# Antibody Fv designs against a Nostocaceae flagellin

Target, flagellin from Nostocaceae (possibly a single domain): MAEPTLAAVFGANATQDANTLTISKADLTGLTASANNTAESLLVAIILQAKLSLNATNFDSNIDQSIVVDTGYTSFITRGTDNTGYRTDQLTVSLSKVDTNSTINPDNY

Starting Fv, with heavy (H:) and light (L:) chains each numbered sequentially: VH: EVQLQQSGPELVKPGASVKISCKASGYTFTDYDMNWVKQSHGKNLEWIGLIDPGNGGTRYNQKFKGKATLTVDKSSRTAYMELLSLTSEDSAVYYCARYPQYKNDELVWGAGTTVTVSS VL: DIQMTQTTSSLSASLGDRVTISCRASQDIDKRLHWYQQKPDGTVNLLIFYSSDLQSGVPSRFSGSGSGTDYSLTISNLEQEDIATYFCQQNESIPLTFGGGTKLEIK

Computed backbone of the complex, before any changes:
């Protein structure tokens, strides 16, 4: 078993060096790539791409996987002074590590 | 432990109204929507609507607009449903329910409040 | 409104049997379907959410599957405690709607 790869999590053409992580927008399933994608659109695309490999099935078969991205329950909320109806879709990110500390630290995953 | 305690059974006459309570405990009341469900004839389930206890915002099944009114009292952690202009078709068991938001949340339903509308 | 159809209203099976309960949506609900168990005393339990995800604490003999409009709940190795009515519910859009229920009896 091995750590999930950069390509599995971020797309086939993902690369990194000491200072940067580079993700190709063309690899992000469901995204229409454009120079004007909003920051929130890009974040959604990255999370959905990661969800393809960081699933519960893979987690159960790979002790080196620390993260699971799952689908949560859909909520129907209201926002603003007009109480406009919104649909809230939820994704959950579970962060598992050996039970030796209480702080979320990216270096421990 | 998450618990929803509903008010007792109601026997009412046609044309009257009734207000059913649902007191929540064991969780942060304002973090979850409160849903209401009607069960007719011991089987047929219908979603009435929901209320967000944080802001009082509501979403209703169109079928129950004008029949049901959902409110909350944050200080007593209590949700209310008022049923108006009762007819025999309103005789049912009414549940409050805290629906889950996350994968391992509990589904919690109250024990139900029986409303019987008779002449 | 999305209509949810459970064509089997009651079902009788023996202990140890495997049963499958079907649920059909009137339109694509993209796996936003949940399965509930209502015990004879009225207690309601969530079994499966998002078509196939098993709720924590639910025995592994329960499983869900399906996508699009067609969904199913499978109960393997039936036990006495499985006597209940099983409902599907869509979570794609409001009004949230339930199937008509399938009452399971053990003969």
């Amino acid at each position: 078993m091995a750590e999930p790869t950069l390509a599995a999590v971020f797309g086939a053409n993902a690369t990194q060096d000491a200072n940067t992580l580079t993700i190709s927008k063309a690899d992000l399933t469901g995204l229409t790539a454009s120079a004007n994608n909003t920051a929130e659109s890009l974040l959604v695309a990255i999370i959905l791409q990661a969800k393809l490999s960081l699933n519960a099935t893979n987690f159960d078969s790979n002790i080196d996987q620390s993260i699971v991205v799952d689908t949560g329950y859909t909520s129907f909320i209201t926002r603003g002074t007009d109480n406009t109806g919104y649909r809230t879709d939820q994704l959950t990110v579970s962060l598992s590590k050996v039970d030796t500390n209480s702080t979320i630290n990216p270096d421990n995953y | 432990e998450v618990q929803l305690q509903q008010s007792g059974p109601e026997l009412v006459k046609p044309g009257a109204s009734v207000k059913i309570s649902c007191k929540a405990s064991g969780y942060t009341f304002t973090d979850y929507d409160m849903n209401w469900v009607k069960q007719s004839h011991g089987k047929n389930l219908e979603w009435i609507g929901l209320i967000d206890p944080g802001n009082g915002g509501t979403r209703y099944n169109q079928k129950f607009k004008g029949k049901a009114t959902l409110t909350v009292d944050k200080s007593s952690r209590t949700a209310y449903m008022e049923l108006l202009s009762l007819t025999s078709e309103d005789s049912a068991v009414y549940y409050c329910a805290r629906y889950p938001q996350y994968k391992n949340d509990e589904l919690v339903w109250g024990a139900g409040t029986t409303v019987t509308v008779s002449s | 409104d999305i209509q949810m159809t459970q064509t089997t209203s009651s079902l009788s099976a023996s202990l140890g049997d495997r049963v499958t309960i079907s649920c059909r949506a009137s339109q694509d609900i993209d796996k936003r379907l949940h399965w509930y168990q209502q015990k004879p005393d009225g207690t309601v339990n969530l079994l499966i959410f998002y078509s196939s995800d098993l709720q924590s604490g639910v025995p592994s003999r329960f499983s869900g599957s399906g996508s699009g409009t067609d969904y199913s709940l499978t109960i393997s190795n039936l036990e006495q405690e499985d006597i209940a009515t099983y409902f599907c519910q869509q979570n794609e859009s409001i009004p949230l709607t339930f199937g008509g229920g399938t009452k399971l009896e053990i003969k």

All structures and outcomes here were computed, and none was measured experimentally.

## Round 1: H:L50F/H:N55Q/L:Y50D

In CDR-H2, H:Leu50 packed against target Phe76 and H:Asn55 hydrogen-bonded to the backbone of target Thr78. In CDR-L2, L:Tyr50 rested on target Thr71. With all three replaced, the model judged the Fv less likely to bind, and the starting design remained the running best. No reliable pose emerged, so the loss could not be traced to any one replacement.

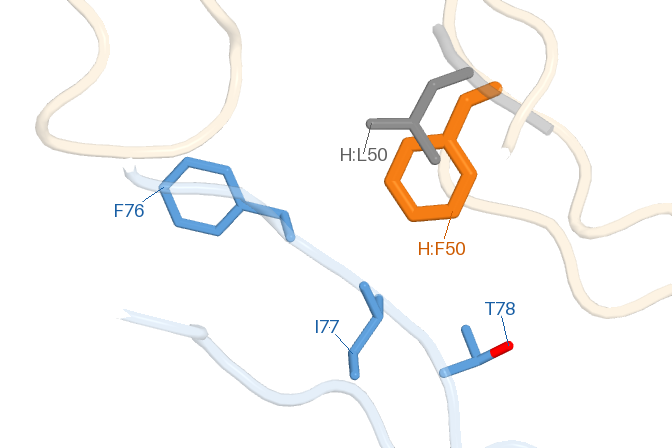
H:L50F beside target Phe76, Ile77 and Thr78, with the old side chain gray, the new one orange and the target blue. Each close-up shows one of several predicted models, with close polar atoms joined by dashes; only those that persist from model to model count as bonds in the text.

## Round 2: H:Q101Y/L:F49W

H:Gln101 in CDR-H3 only grazed target Tyr73 and Gln90, while framework residue L:Phe49 brushed Thr71. The pair made binding more likely by the model and became the running best. H:Tyr101 packed on target Ser75 and Gln90 and hydrogen-bonded to Gln90 through its own backbone. L:Trp49 covered target Thr71, Gly72 and Tyr73, although L:Asn91 stopped packing on Thr74. The larger rings probably filled loosely occupied space, but their contributions were not separated.

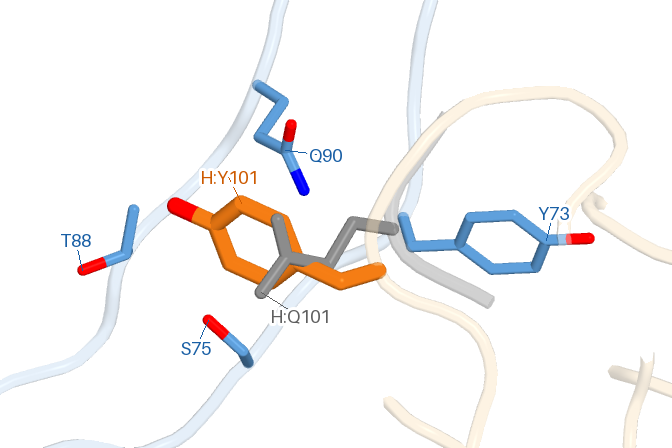
H:Q101Y with target Tyr73, Ser75, Thr88 and Gln90.

## Round 3: H:Y101A/L:N91F

H:Tyr101 lay against target Ser75 and Gln90, and L:Asn91 in CDR-L3 had only glancing contact with Thr74 and Phe76. This variant was far less likely to bind, by the model, and was dropped. It had no dependable pose. Lost packing at H:101, crowding at L:91, or both could have been responsible.

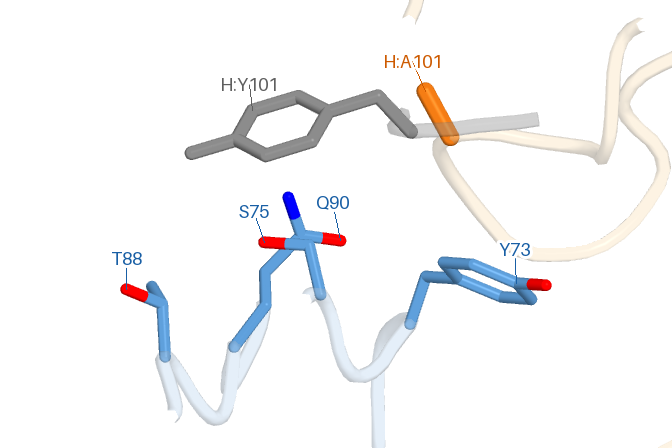
H:Y101A with target Tyr73, Ser75, Thr88 and Gln90.

## Round 4: L:D53K

L:Asp53 in CDR-L2 made no lasting target contact, though in the starting design it had sat near the like charge of target Asp70. The model rated the replacement more likely to bind, making it the running best. L:Lys53 formed a salt bridge with Asp70, while H:Lys103 lost its own. Turning a potential repulsion into an attraction plausibly explained the gain.

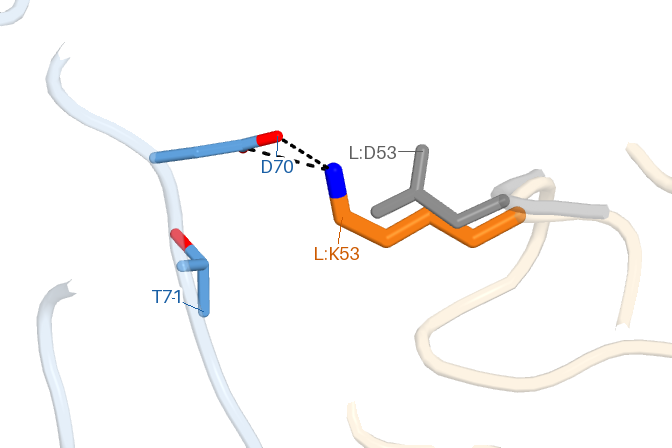
L:D53K with target Asp70 and Thr71.

## Round 5: L:I94V

L:Ile94 in CDR-L3 packed on target Phe76. Shortening it left the modelled likelihood of binding about the same, and isoleucine stayed. Valine still reached Phe76, suggesting that the extra carbon mattered little, though H:Arg59 lost a hydrogen bond to the backbone of target Ile77.

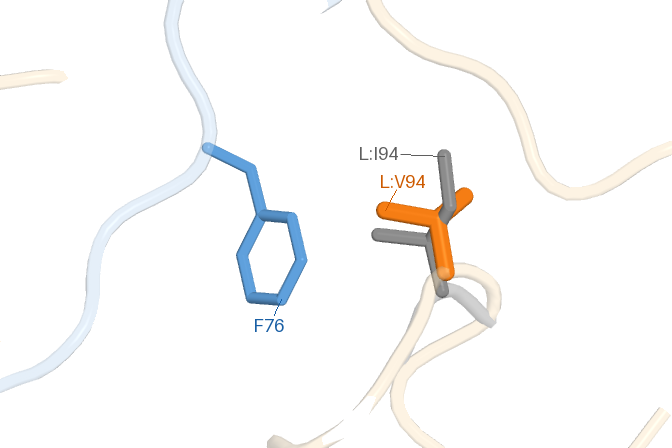
L:I94V with target Phe76.

## Round 6: H:P100R

H:Pro100 in CDR-H3 sat against target Tyr73. Arginine here made the Fv less likely to bind in the model and was not kept. It still packed on Tyr73, and L:Asn91 gained a hydrogen bond to the target Thr74 backbone. However, H:Tyr101 no longer packed on target Gln90, and L:Gln55 lost its hydrogen bond to Tyr73. Proline's compact, rigid ring may have helped position these neighbors.

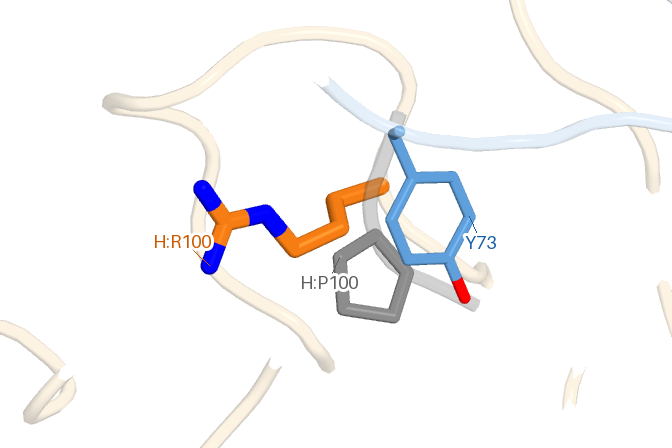
H:P100R with target Tyr73.

## Round 7: H:D33T/H:N104G/H:L107D

H:Asp33 in CDR-H1 skimmed target Phe76, while H:Asn104 and H:Leu107 in CDR-H3 had no consistent target contact. Binding became more likely, by the model, and all three entered the running best.

The new residues touched the target no more than the old ones had. Instead, H:Leu50 packed on Phe76 again, and H:Asp52 and H:Asn55 gained hydrogen bonds to target Thr78. H:Arg59 lost its bond to the target Ile77 backbone, and L:His34 came away from Tyr73. An indirect reseating of CDR-H2 was a possible cause, but no single replacement could be credited.

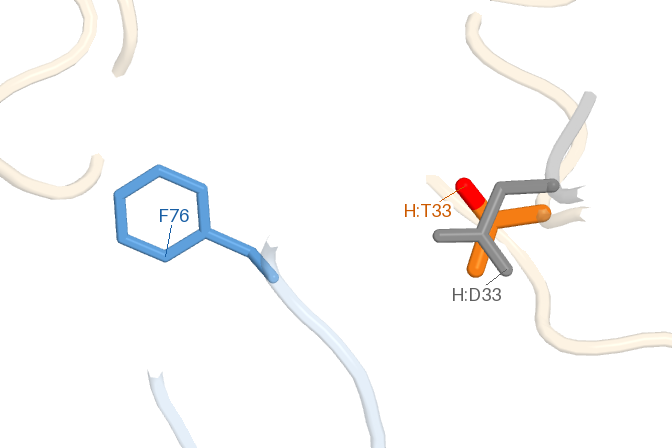
H:D33T with target Phe76.

## Round 8: H:Y101F

H:Tyr101 packed on target Ser75 and Gln90, with a backbone hydrogen bond to the latter. The model found phenylalanine about as likely to bind, so the running best kept tyrosine. Every one of those contacts survived, implying that the ring and backbone did the work and the hydroxyl was dispensable.

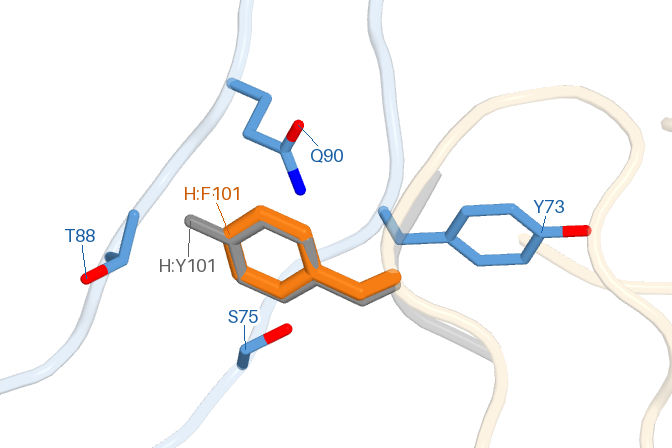
H:Y101F with target Tyr73, Ser75, Thr88 and Gln90.

## Round 9: L:E92Q

L:Glu92 in CDR-L3 held target Arg87 through both a salt bridge and a backbone hydrogen bond. Removing its charge made little difference to the predicted chance of binding, and glutamate was retained. L:Gln92 kept the backbone bond and substituted a side-chain hydrogen bond for the salt bridge, so a neutral polar partner appeared sufficient. Elsewhere, L:Trp49 regained packing on target Thr71 and L:Arg32 lost packing on Arg87.

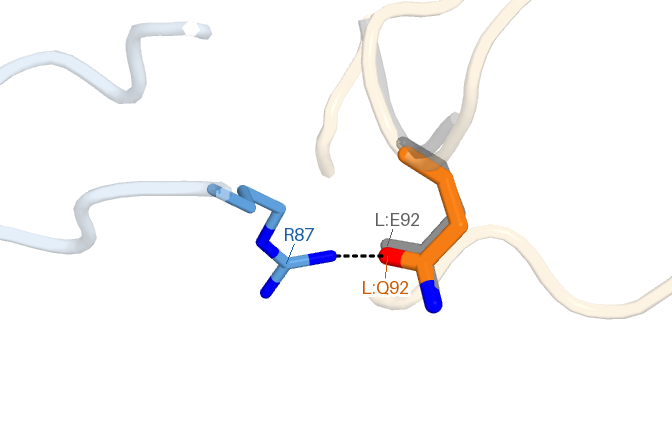
L:E92Q with target Arg87.

## Round 10: H:G56S

H:Gly56 in CDR-H2 lay at the fringe of target Asn83. By the model, serine was neither clearly more nor less likely to bind, and the running best stood. Contact with Asn83 remained marginal, so the added hydroxyl apparently found no useful partner.

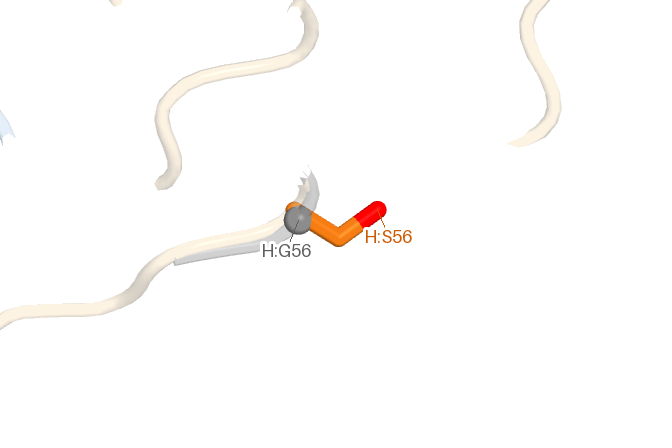
H:G56S, with no target residue close enough to be drawn.

## Round 11: H:Y101L/H:Y102K/L:N91H

H:Tyr101 engaged target Ser75 and Gln90. H:Tyr102 lightly touched Tyr73, as L:Asn91 did Thr74 and Phe76. The model considered the combination far less likely to bind, and it was discarded.

H:Leu101 packed on target Ile77 instead, H:Lys102 found no steady partner, and L:His91 packed on and hydrogen-bonded to Tyr73. The light chain gained further contacts with target Thr71 and Tyr73, but CDR-H2 lost hydrogen bonds to Thr78, Asn83 and Tyr86. The Fv seemed to have shifted, with the light-chain gains failing to offset the heavy-chain losses.

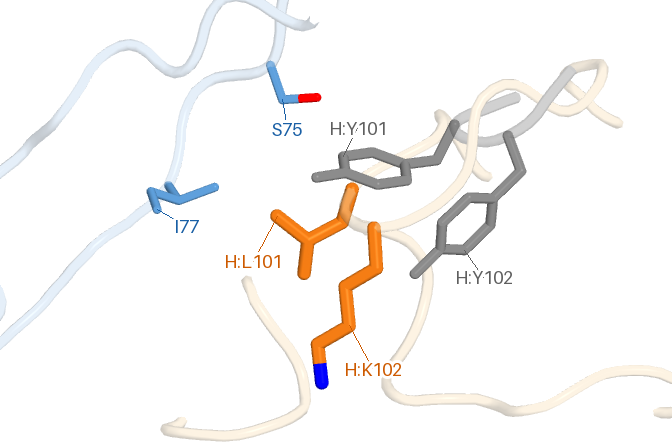
H:Y101L/H:Y102K with target Ser75 and Ile77, the old binder laid onto the new pose.

## Round 12: H:L50F/L:Y50R

H:Leu50 contacted target Phe76, and L:Tyr50 contacted Thr71. Replacing both gave a design less likely to bind, according to the model, and neither change was carried forward. H:Phe50 spread across target Phe76, Ile77 and Thr78, while L:Arg50 scarcely reached Thr71. H:Asn55 lost hydrogen bonds to target Asn83 and the Thr78 backbone, and H:Arg59 lost one to the Tyr86 backbone. The bulkier ring may have displaced CDR-H2, but as in round 1, the loss of L:Tyr50 could equally have mattered.

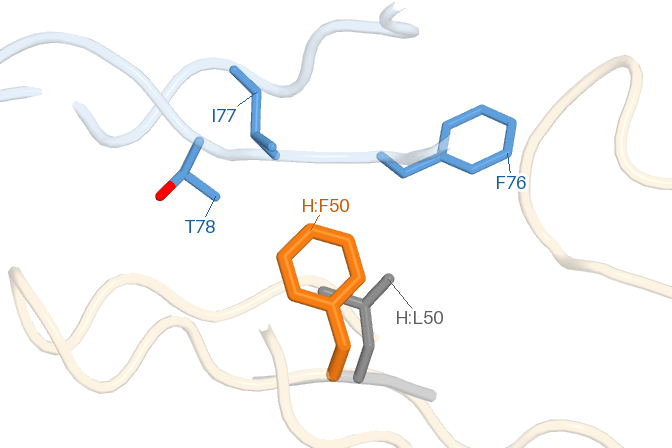
H:L50F with target Phe76, Ile77 and Thr78.

## Round 13: H:Y101A/L:W49F

H:Tyr101 rested on target Ser75 and Gln90, and L:Trp49 on Gly72 and Tyr73. With smaller residues at both sites, modelled binding was less likely, and the running best was unchanged. H:Ala101 only brushed target Tyr73 and Ser75, whereas L:Phe49 preserved tryptophan's contacts. H:Asp52 gained a hydrogen bond to the target Thr78 backbone. The contacts pointed toward the missing ring at H:101, although that replacement was never tested alone.

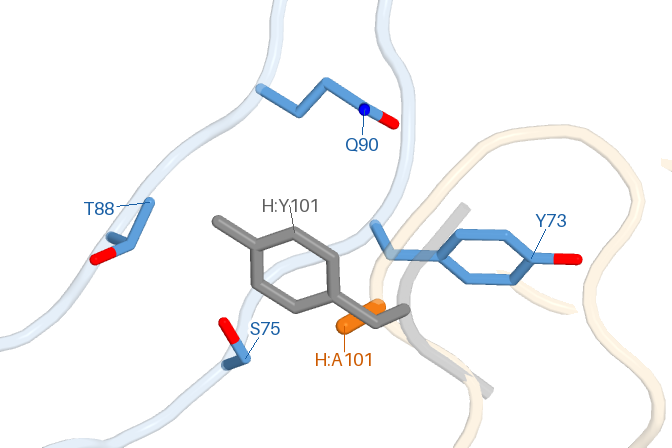
H:Y101A with target Tyr73, Ser75, Thr88 and Gln90.

## Round 14: L:R32K/L:L96A

L:Arg32 in CDR-L1 hydrogen-bonded to target Thr74, formed a salt bridge with Asp89, and packed on Arg87 despite their like charges. L:Leu96 in CDR-L3 packed on target Phe76. The resulting Fv was less likely to bind, by the model, and was set aside. L:Lys32 kept the salt bridge but merely packed on Thr74, and it stayed near Arg87 without packing on it. L:Ala96 lost touch with the target, and H:Asp52 lost its bond to Thr78. Both arginine's broader hydrogen-bonding reach and leucine's nonpolar bulk may have been missed.

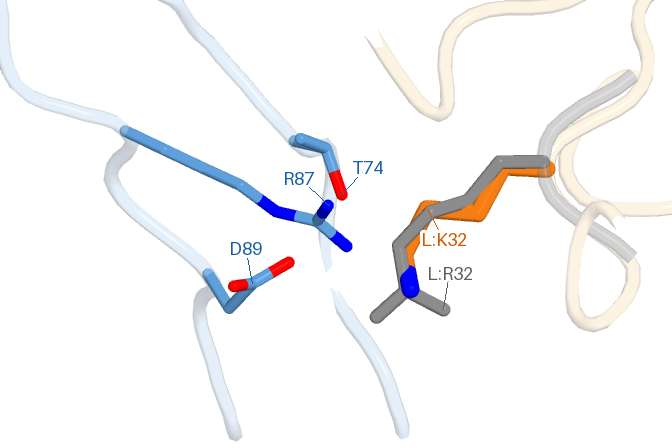
L:R32K with target Thr74, Arg87 and Asp89.

## Round 15: L:E92P

L:Glu92 met target Arg87 with both its side chain and its backbone. Proline left the design less likely to bind in the model, so glutamate stayed. The backbone hydrogen bond persisted, but the salt bridge disappeared, as did L:Arg32's packing on Arg87 and CDR-H2's bonds to target Asn83 and Tyr86. Since glutamine had been tolerated, the likelier cause was the absence of any polar side chain, or proline's constraint on the loop, rather than lost charge alone.

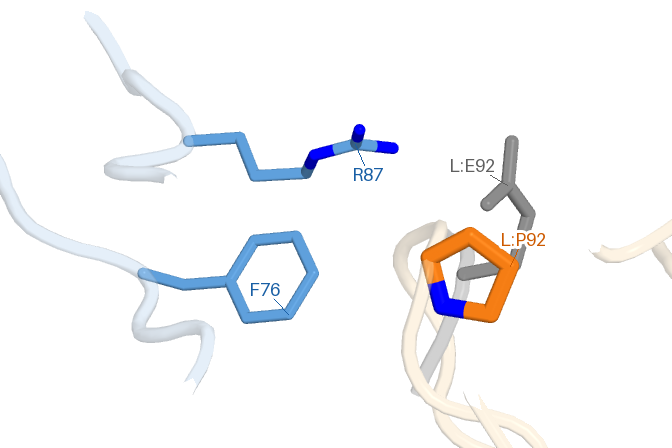
L:E92P with target Phe76 and Arg87.

## The final design

The best design overall came from round 7 and carried H:D33T/H:Q101Y/H:N104G/H:L107D/L:F49W/L:D53K. By the model it was far more likely to bind than the starting Fv, though its predicted interface was only moderately confident.

Final sequence: VH: EVQLQQSGPELVKPGASVKISCKASGYTFTDYTMNWVKQSHGKNLEWIGLIDPGNGGTRYNQKFKGKATLTVDKSSRTAYMELLSLTSEDSAVYYCARYPYYKGDEDVWGAGTTVTVSS VL: DIQMTQTTSSLSASLGDRVTISCRASQDIDKRLHWYQQKPDGTVNLLIWYSSKLQSGVPSRFSGSGSGTDYSLTISNLEQEDIATYFCQQNESIPLTFGGGTKLEIK

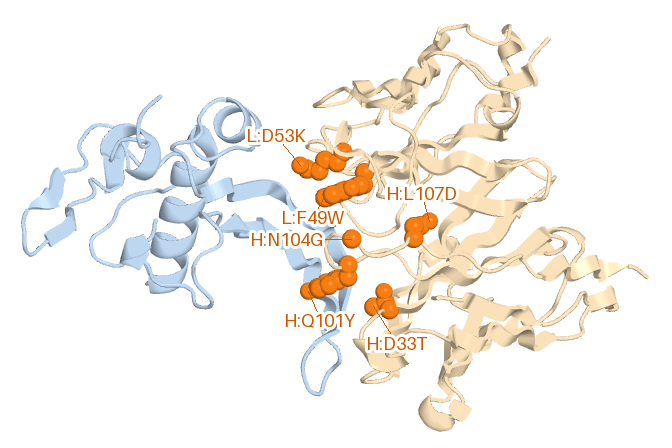
The final complex, with the target pale blue, the binder pale orange and side chains that differ from the start shown as orange spheres.

## What the predictions favored

The predictions favored nonpolar cover over the target's strands, supported by polar contacts. Target Ser75 and Gln90 suited an aromatic ring at H:101, either tyrosine or phenylalanine. Target Phe76 was met by aliphatic side chains: H:Leu50, L:Leu96 and isoleucine or valine at L:94. Target Thr71 to Tyr73 was covered by L:Tyr50, L:Trp49 and the compact H:Pro100, with L:Gln55 hydrogen-bonding to Tyr73.

Among polar sites, target Asp70 favored a positive partner at L:53, and Arg87 accepted glutamate or glutamine at L:92. L:Arg32 linked target Thr74 and Asp89. H:Asp52, H:Asn55 and H:Arg59 supplied hydrogen bonds to target Thr78, Asn83 and Tyr86, some of which vanished in several weaker designs.

The clearest single replacements to avoid were arginine at H:100 and proline at L:92. Designs also fared worse when they removed the ring at H:101, enlarged L:91, paired H:Phe50 with loss of L:Tyr50, or shortened L:32 and L:96 together, though that evidence came only from combined replacements.